The target is an SRPBCC domain-containing protein from Actinomycetes, possibly just one domain of it. The site spans several strands and the helices and loops around them.

Target sequence: MSRHTGTAPTTPAASDTQHTYTLVRELDASAAEIFAAWTTPERYERWAGAEPGSVRMDVRPGGAWQAVMLVPGGQRAPIGGTYREVESGRRLVLDMELPGEAEPTVMTMELAERSQGAERPEGGRTRLTLSQVCASAAERDMAEEGSGMLLDSLTAHLAER

Starting design, a 63-residue minibinder: MSTKEKLKEILKDPSRKRFFDLLVKDVNEEKGVDFDEESFLDYIIENPDSVDFYKFVRINKII

Structure prediction before any mutation:
Amino acid sequence: MSRHTGTAPTTPAASDTQHTYTLVRELDASAAEIFAAWTTPERYERWAGAEPGSVRMDVRPGGAWQAVMLVPGGQRAPIGGTYREVESGRRLVLDMELPGEAEPTVMTMELAERSQGAERPEGGRTRLTLSQVCASAAERDMAEEGSGMLLDSLTAHLAER
Amino acid sequence: MSTKEKLKEILKDPSRKRFFDLLVKDVNEEKGVDFDEESFLDYIIENPDSVDFYKFVRINKII
Repeated sequence: MSRHTGTAPTTPAASDTQHTYTLVRELDASAAEIFAAWTTPERYERWAGAEPGSVRMDVRPGGAWQAVMLVPGGQRAPIGGTYREVESGRRLVLDMELPGEAEPTVMTMELAERSQGAERPEGGRTRLTLSQVCASAAERDMAEEGSGMLLDSLTAHLAER
Repeated sequence: MSTKEKLKEILKDPSRKRFFDLLVKDVNEEKGVDFDEESFLDYIIENPDSVDFYKFVRINKII
């Protein structure tokens, strides 16, 4: 970014232009099951709270995803975006496009299954890491709070077994 | 019950209320305005295609 026009622009990886949160969860589920919960439309719509039948996913780099979130009072909130990276059972990077914003927000989910230390017959525990780069500290704090609630819903979904 | 009344019911959950208050604060600072809970709810209900409405819906998993 010599001139990215910003001037006095160093690549400020740790400054105002890159506000990041990272959430970590230890889940009693295999990495494959967690990945499937995130990439299977019928499962995603249940745990993430989308209108039944509205979720579509082309789970590959460059593939599109879309969902319709239901708002109390009957309003519908279409959302969608594109998968950037797809590594089954390990890593998912996707963007979300919001009406009226010039740039998508990008979320990264990573899974690390622990084969040792697991006591369950199904194989083990998985460390899920969810991160997002946000445009501002305020947006980061809000997104972190919302993503925490999303991960709580995922945890509850997985525990129903 | 009205849309606004339904939204007020979801704000009884402490985590959702905390997120809501952060969003209101951020919007007030960005726009130079002074929304409270009532007026912000009116604002997003009347502006369902706004970025602020989608932030409210997307991050909260509004269900």

All structures and outcomes here are computed, and none has been checked by experiment. The starting design has no reliably predicted position on the target. Residues belong to the binder unless marked as the target's.

## Variant 1

Do Y54→F and V57→W help predicted binding, hurt it, or leave it unchanged? They hurt. Helix 4 loses a hydroxyl and gains a bulky ring, but neither design docks convincingly, so contacts cannot explain the decline.

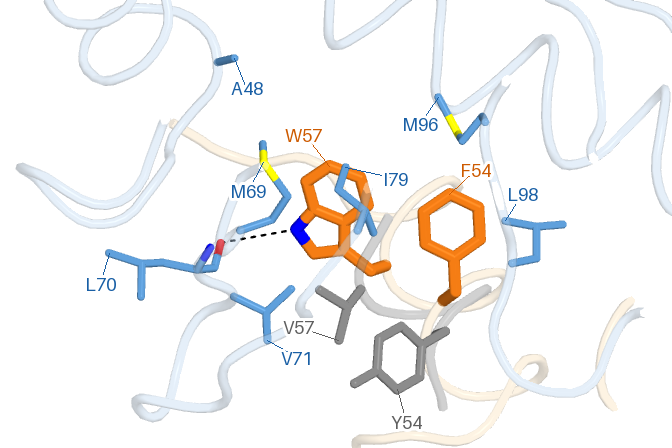
Y54→F and V57→W near target M69, V71 and I79, with old side chains gray, new ones orange and target residues blue. Here and below, any dashes link polar atoms that lie close in one sampled model; a bond that most other predictions lack is treated as absent in the text.

## Variant 2

Do D49→I, K55→S and N60→I improve predicted binding over the start? No, it declines. Two charges and an amide disappear from helix 4 and the preceding loop. The binder's placement stays uncertain, and so does the cause.

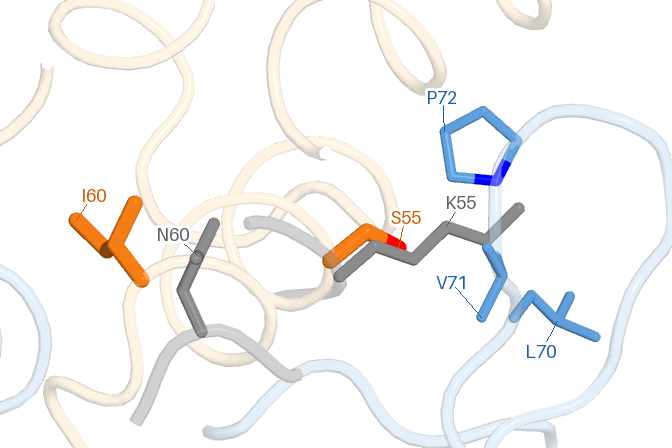
N60→I and K55→S near target L70, V71 and P72, with the old binder laid onto the new pose.

## Variant 3

Would you keep or drop R16→H, R58→F and K61→F? Either way, predicted binding is about the same. Replacing these basic residues in helix 2, helix 4 and the tail yields no dependable pose, and the start remains the best design so far.

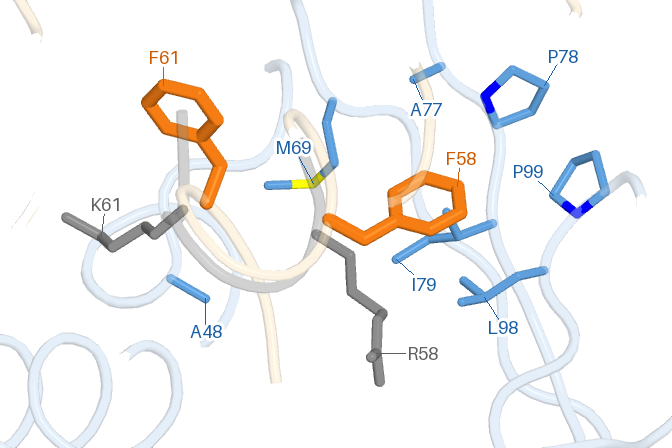
R58→F and K61→F with target A48, M69, I79 and L98.

## Variant 4

Do I59→F and I62→V hurt or help predicted binding? They help, and both are carried forward. The binder now has a credible pose, with F59 in helix 4 against target G146 and S147, and V62 in the tail against target V71 and P72. Glycine leaves room on a helix surface that a flat ring may fill well, though neither substitution is tested alone.

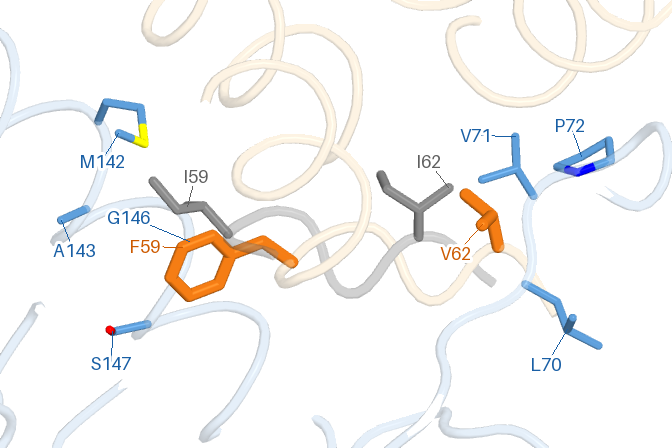
I62→V and I59→F with target V71, P72, G146 and S147.

## Variant 5

Are R58→H and I63→A tolerated without loss of predicted affinity? No, affinity is expected to fall. In helix 4, H58 retains the contact with target M96 and adds target I79. In the tail, I63 lies against target G49, A50 and L70, whereas alanine finds no lasting partner. K61 also loses its hydrogen bond to target S153, so a looser tail may contribute.

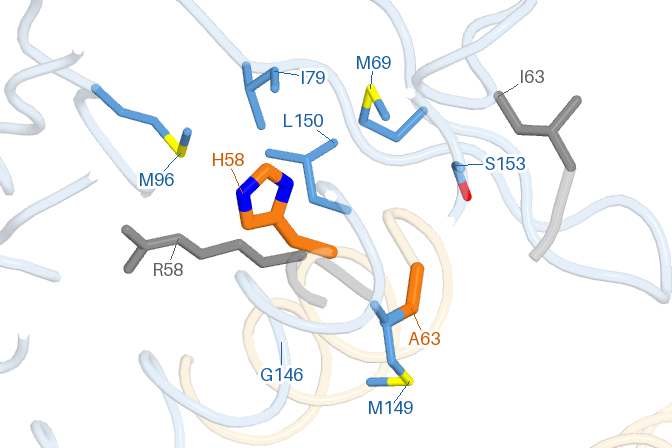
I63→A and R58→H with target I79, M96 and S153, the old binder superimposed on the new pose.

## Variant 6

Do L22→K, P48→S and F59→W give the target a stronger partner than the best design so far? No, a weaker one is predicted. L22 in helix 2 rests on target D141, M142 and E145, contacts that lysine gives up. Tryptophan at 59 leaves target G146 and S147 for target M142, perhaps because it is too large. Loop residue 48 only grazes target Q75 either way. The pose shifts, and R18 loses its salt bridge to target E145.

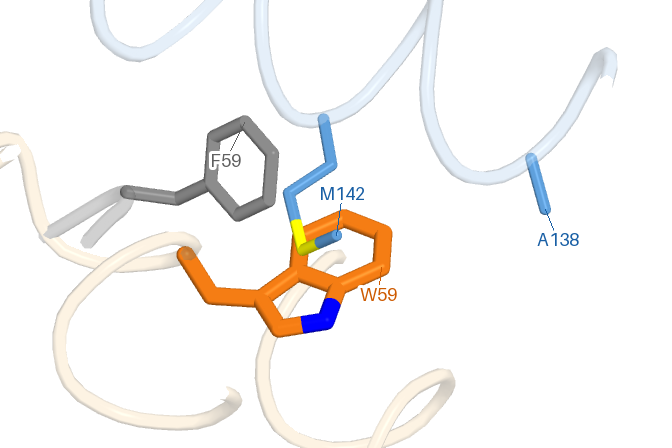
F59→W near target A138 and M142, with the old binder laid onto the new pose.

## Variant 7

How would you rate L7→D, V51→L and R58→Y: helpful, harmful or neutral? Harmful to predicted binding. In helix 1, residue 7 trades packing on target P72 for hydrogen bonds to target Q75 and the backbone of target G73. Residue 51 still meets target L98 and E101, and residue 58 still meets target M96. The new bonds may not repay losses elsewhere, where F59 leaves target G146 and K61 leaves target A48 and S153.

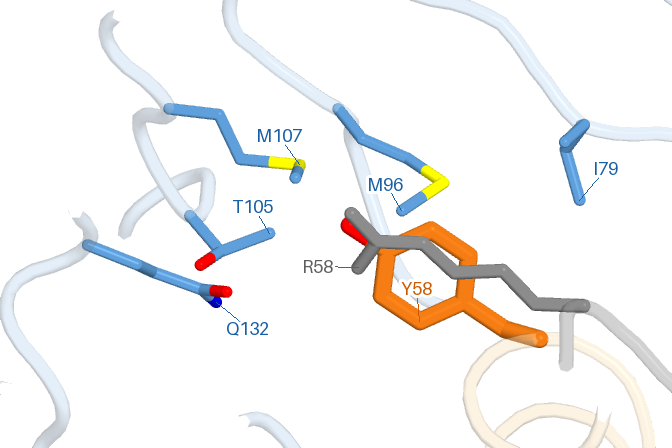
R58→Y with target I79, M96 and Q132.

## Variant 8

Compared with the best design so far, do L22→D and D26→K improve binding? No, modelled binding declines, and the pose becomes unreliable. In helix 2, D26 had touched target A138 and hydrogen-bonded to the backbone of target E139. Aspartate at 22 puts a negative charge where leucine lay beside target D141 and E145, so repulsion is plausible.

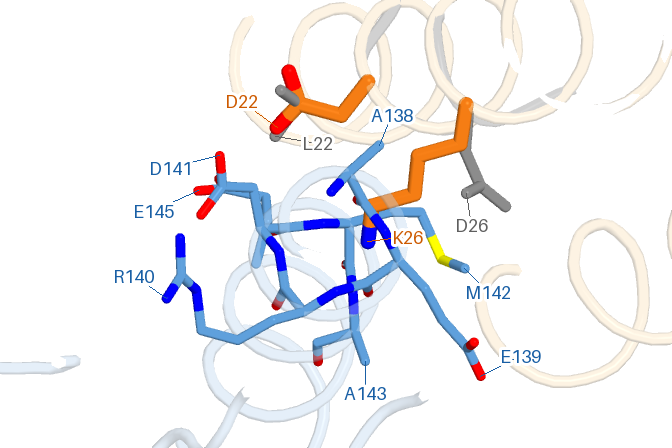
D26→K and L22→D with target E139, D141, M142 and E145, the variant laid onto the earlier pose.

## Variant 9

Is the variant with F19→R, D49→F and Y54→L one to keep? No, drop it, since predicted binding suffers greatly. Beforehand, F19 covers target M142, E145, G146 and M149, and Y54 covers target A77, P78, I79 and P99, while loop residue D49 merely brushes target P99. Afterward no clear pose remains, possibly because two broadly packed rings go at once.

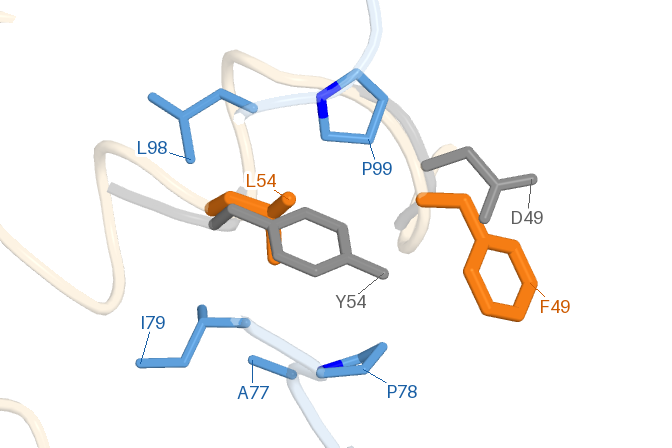
Y54→L and D49→F with target A77, I79 and P99.

## Variant 10

Do R58→Q and F59→I help or hurt? They hurt predicted binding and leave the docking uncertain. These helix 4 neighbours had touched target M96 and target G146 and S147, respectively. Restoring the starting isoleucine may undo useful ring packing, but the glutamine could also be responsible.

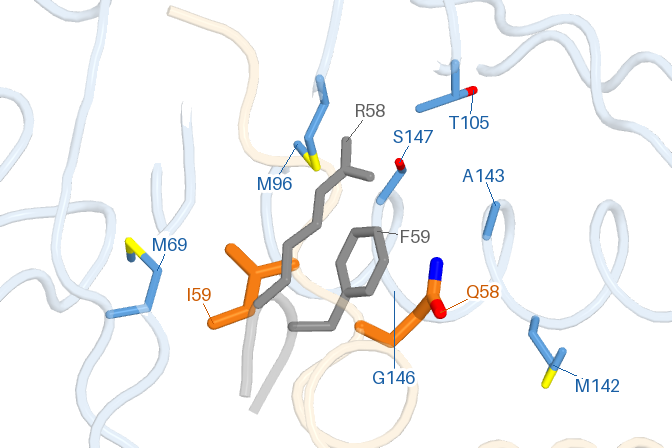
F59→I and R58→Q with target M96, G146 and S147.

## Variant 11

Can the binder take V57→D and F59→R without losing affinity? No, predicted affinity drops sharply, and no trustworthy pose survives. V57 had nestled against target M69, V71 and A77, and F59 against target G146 and S147. Burying charges on these largely nonpolar surfaces is probably costly.

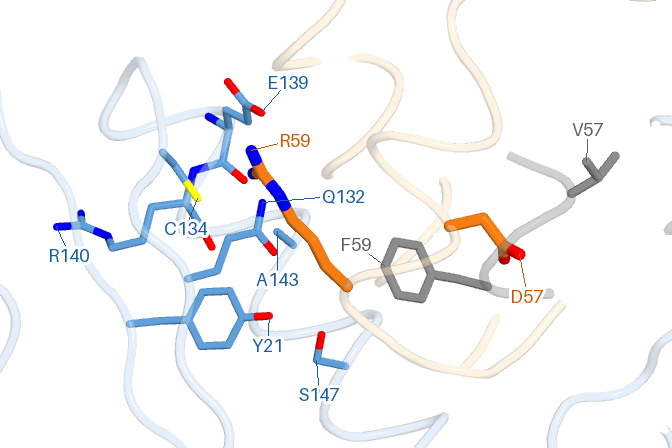
F59→R and V57→D with target Y21, Q132, A143 and S147, the variant laid onto the earlier pose.

## Variant 12

Do K6→Y and F19→Y make a stronger partner for the target? No, a weaker one is predicted, with its position unresolved. K6 in helix 1 had touched target P72. Tyrosine adds only a hydroxyl at 19, which may fit poorly among target M142, G146 and M149, though the new ring at 6 could equally matter.

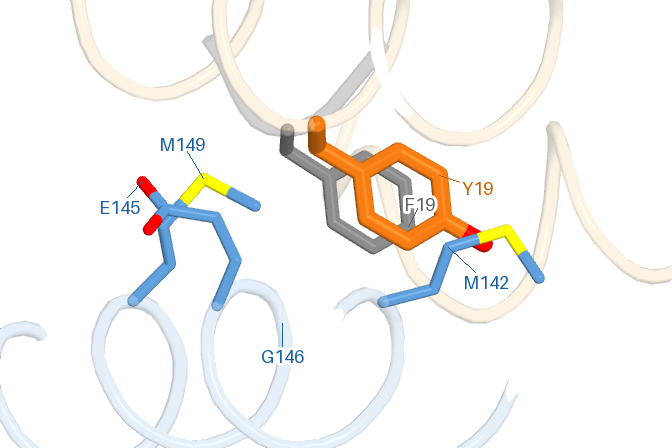
F19→Y with target M142, E145, G146 and M149.

## Variant 13

Are T3→M, L23→K and R58→M helpful, harmful or neutral? Very harmful to predicted binding, and the binder cannot be placed with confidence. T3 in helix 1 had hydrogen-bonded to the backbone of target P72, L23 in helix 2 had touched target M142, and R58 had touched target M96. Losing the threonine hydroxyl and bringing a charge to target M142 are both possible costs.

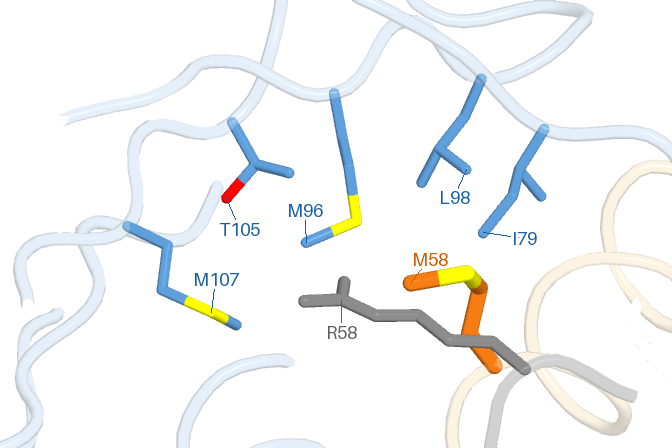
R58→M with target I79, M96 and M107.

## Variant 14

Does binding improve with K6→R, R18→K and R58→P? No, it is predicted to decline steeply, with no settled pose. The first two substitutions preserve charge but change the groups that touched target P72 and paired with target E145. Proline, lacking a backbone NH, may distort helix 4 where it met target M96.

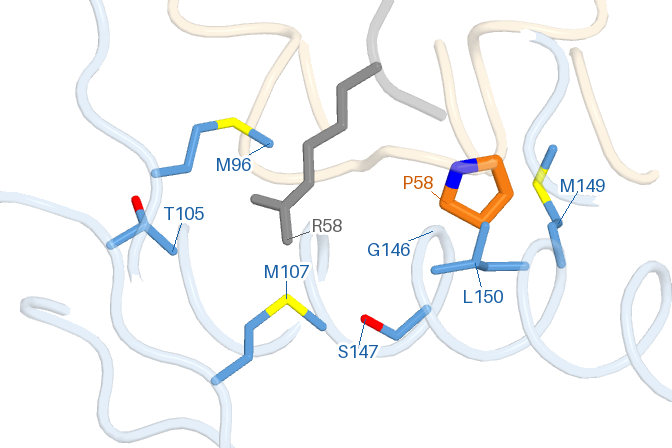
R58→P with target M96, M107 and L150, the variant laid onto the earlier pose.

## Variant 15

Would you keep or drop D26→E and I45→S? Drop them, as predicted binding suffers badly and the pose becomes doubtful. Glutamate may be too long to reproduce D26's bond to the backbone of target E139. I45 in helix 3 hardly reaches target Q75, so any cost there may lie in the binder's own fold.

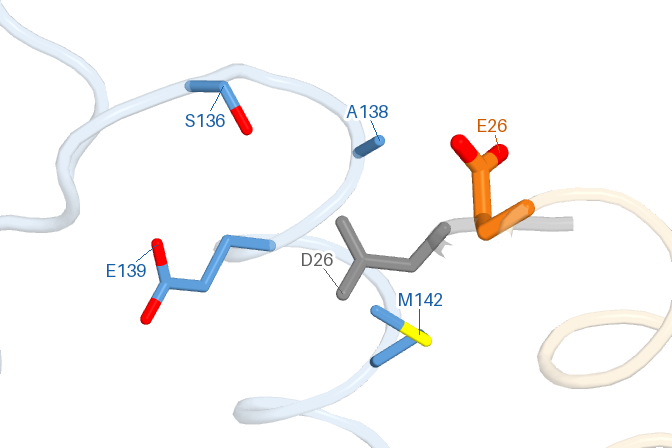
D26→E with target A138, E139 and M142.

## Variant 16

Do V51→L, K61→S and I63→N hurt or help? They help predicted binding greatly, and all three are carried forward. L51 keeps valine's partners, target L98 and E101. Residue 61 gives up target A48 and S153 to touch target M69 and hydrogen-bond to the target backbone at G49 and L70. Where I63 only packed, N63 bonds to the target backbone at E45 and A50 while lying against target G49 and P52.

Elsewhere, V62 exchanges packing on target V71 for a backbone-to-backbone bond with target L70, R58 bonds to target Q132, and F59 reaches target L150. Small polar side chains seem to suit the target backbone beside the tail, although the credit cannot be divided.

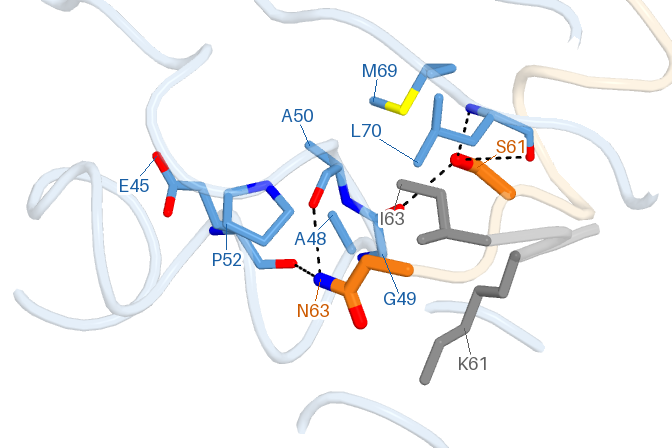
I63→N and K61→S with target E45, G49, A50 and L70.

## Variant 17

Are I10→F and Y54→L tolerated by the best design so far? No, much predicted affinity is lost. F10 in helix 1 makes fuller contact with target P72, but L54 keeps only target A77 and P99, losing target P78, I79 and L98. D26 also releases target E139. Both variants carrying Y54→L fare very poorly, suggesting that leucine cannot cover this patch as tyrosine does.

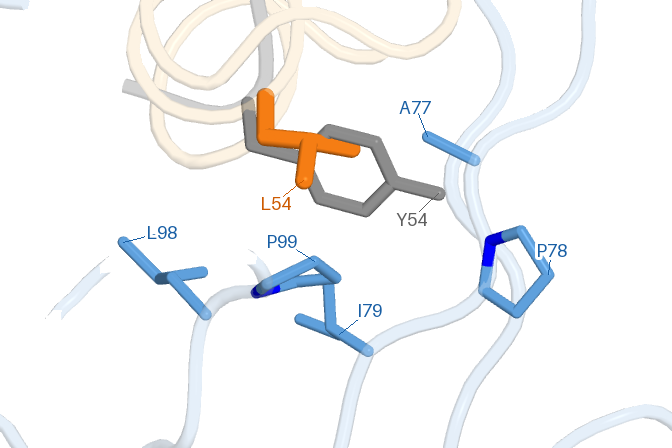
Y54→L with target A77, P78, I79, L98 and P99.

## Variant 18

Do I45→V, L51→E and R58→H give the target a stronger partner? No, a far weaker one is predicted. E51 loses target L98 and sits close to the like charge of target E101, which probably repels it. H58 still touches target M96 but lacks arginine's hydrogen bond to target Q132. Residue 45 remains at the fringe, by target Q75.

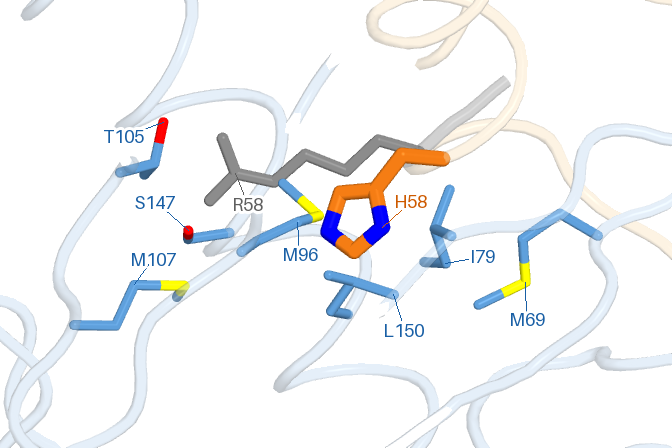
R58→H with target M69, I79 and M96.

## Variant 19

How do K6→H, I10→F and S61→F rate: helpful, harmful or neutral? Harmful to predicted binding. Helix 1 gains contact with target P72 and G73, but F61, resting on target A48 and G49, loses serine's hydrogen bonds to the target backbone. R58 also loses target Q132, and F59 loses target L150. These losses appear to outweigh the added packing.

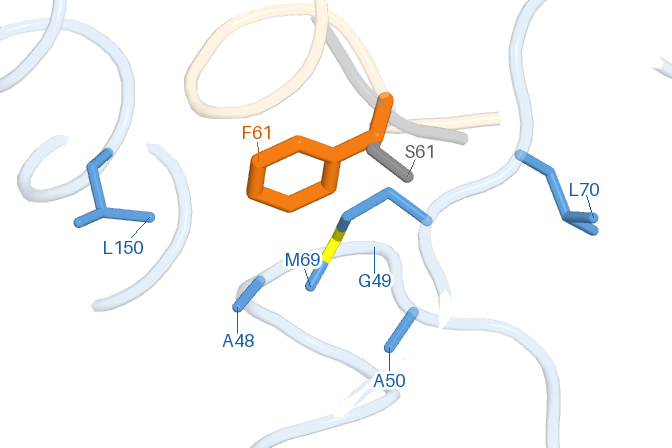
S61→F with target A48, G49, M69 and L70.

## What this target wants

The best design overall is variant 16, predicted to bind far better than the start and with a confidently modelled interface. It carries V51→L, I59→F, K61→S, I62→V and I63→N.

Final sequence: MSTKEKLKEILKDPSRKRFFDLLVKDVNEEKGVDFDEESFLDYIIENPDSLDFYKFVRFNSVN

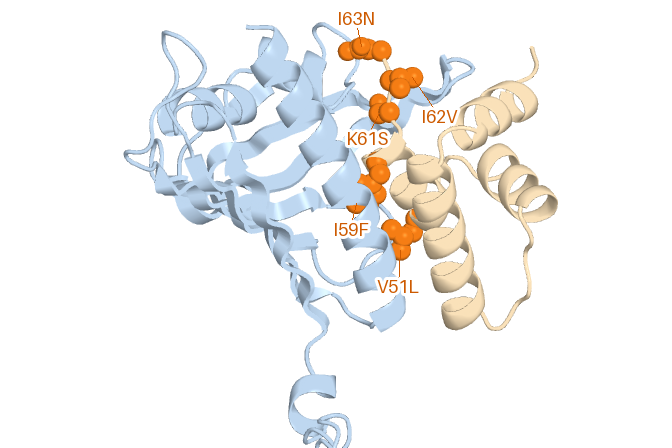
The final complex, with the target pale blue, the binder pale orange and side chains that differ from the start as orange spheres.

Every variant combines substitutions, so preferences at single positions are inferences. In helix 4, the predictions favor nonpolar residues at 51 and 57, tyrosine at 54 across target A77 to I79 and P99, arginine at 58 reaching target M96 and Q132, and phenylalanine at 59 over target G146 and S147.

In helix 2, they favor hydrophobic F19, L22 and L23 around target M142, flanked by R18 pairing with target E145 and a short aspartate at 26 bonding to the backbone of target E139. In the tail, they favor small polar side chains at 61 and 63 that bond to the target's backbone, with V62 pairing its own backbone with target L70.

The predictions disfavor new charges at the hydrophobic positions, acids near target D141, E145 or E101, proline in helix 4, leucine at 54, and bulkier side chains at 59 or 61.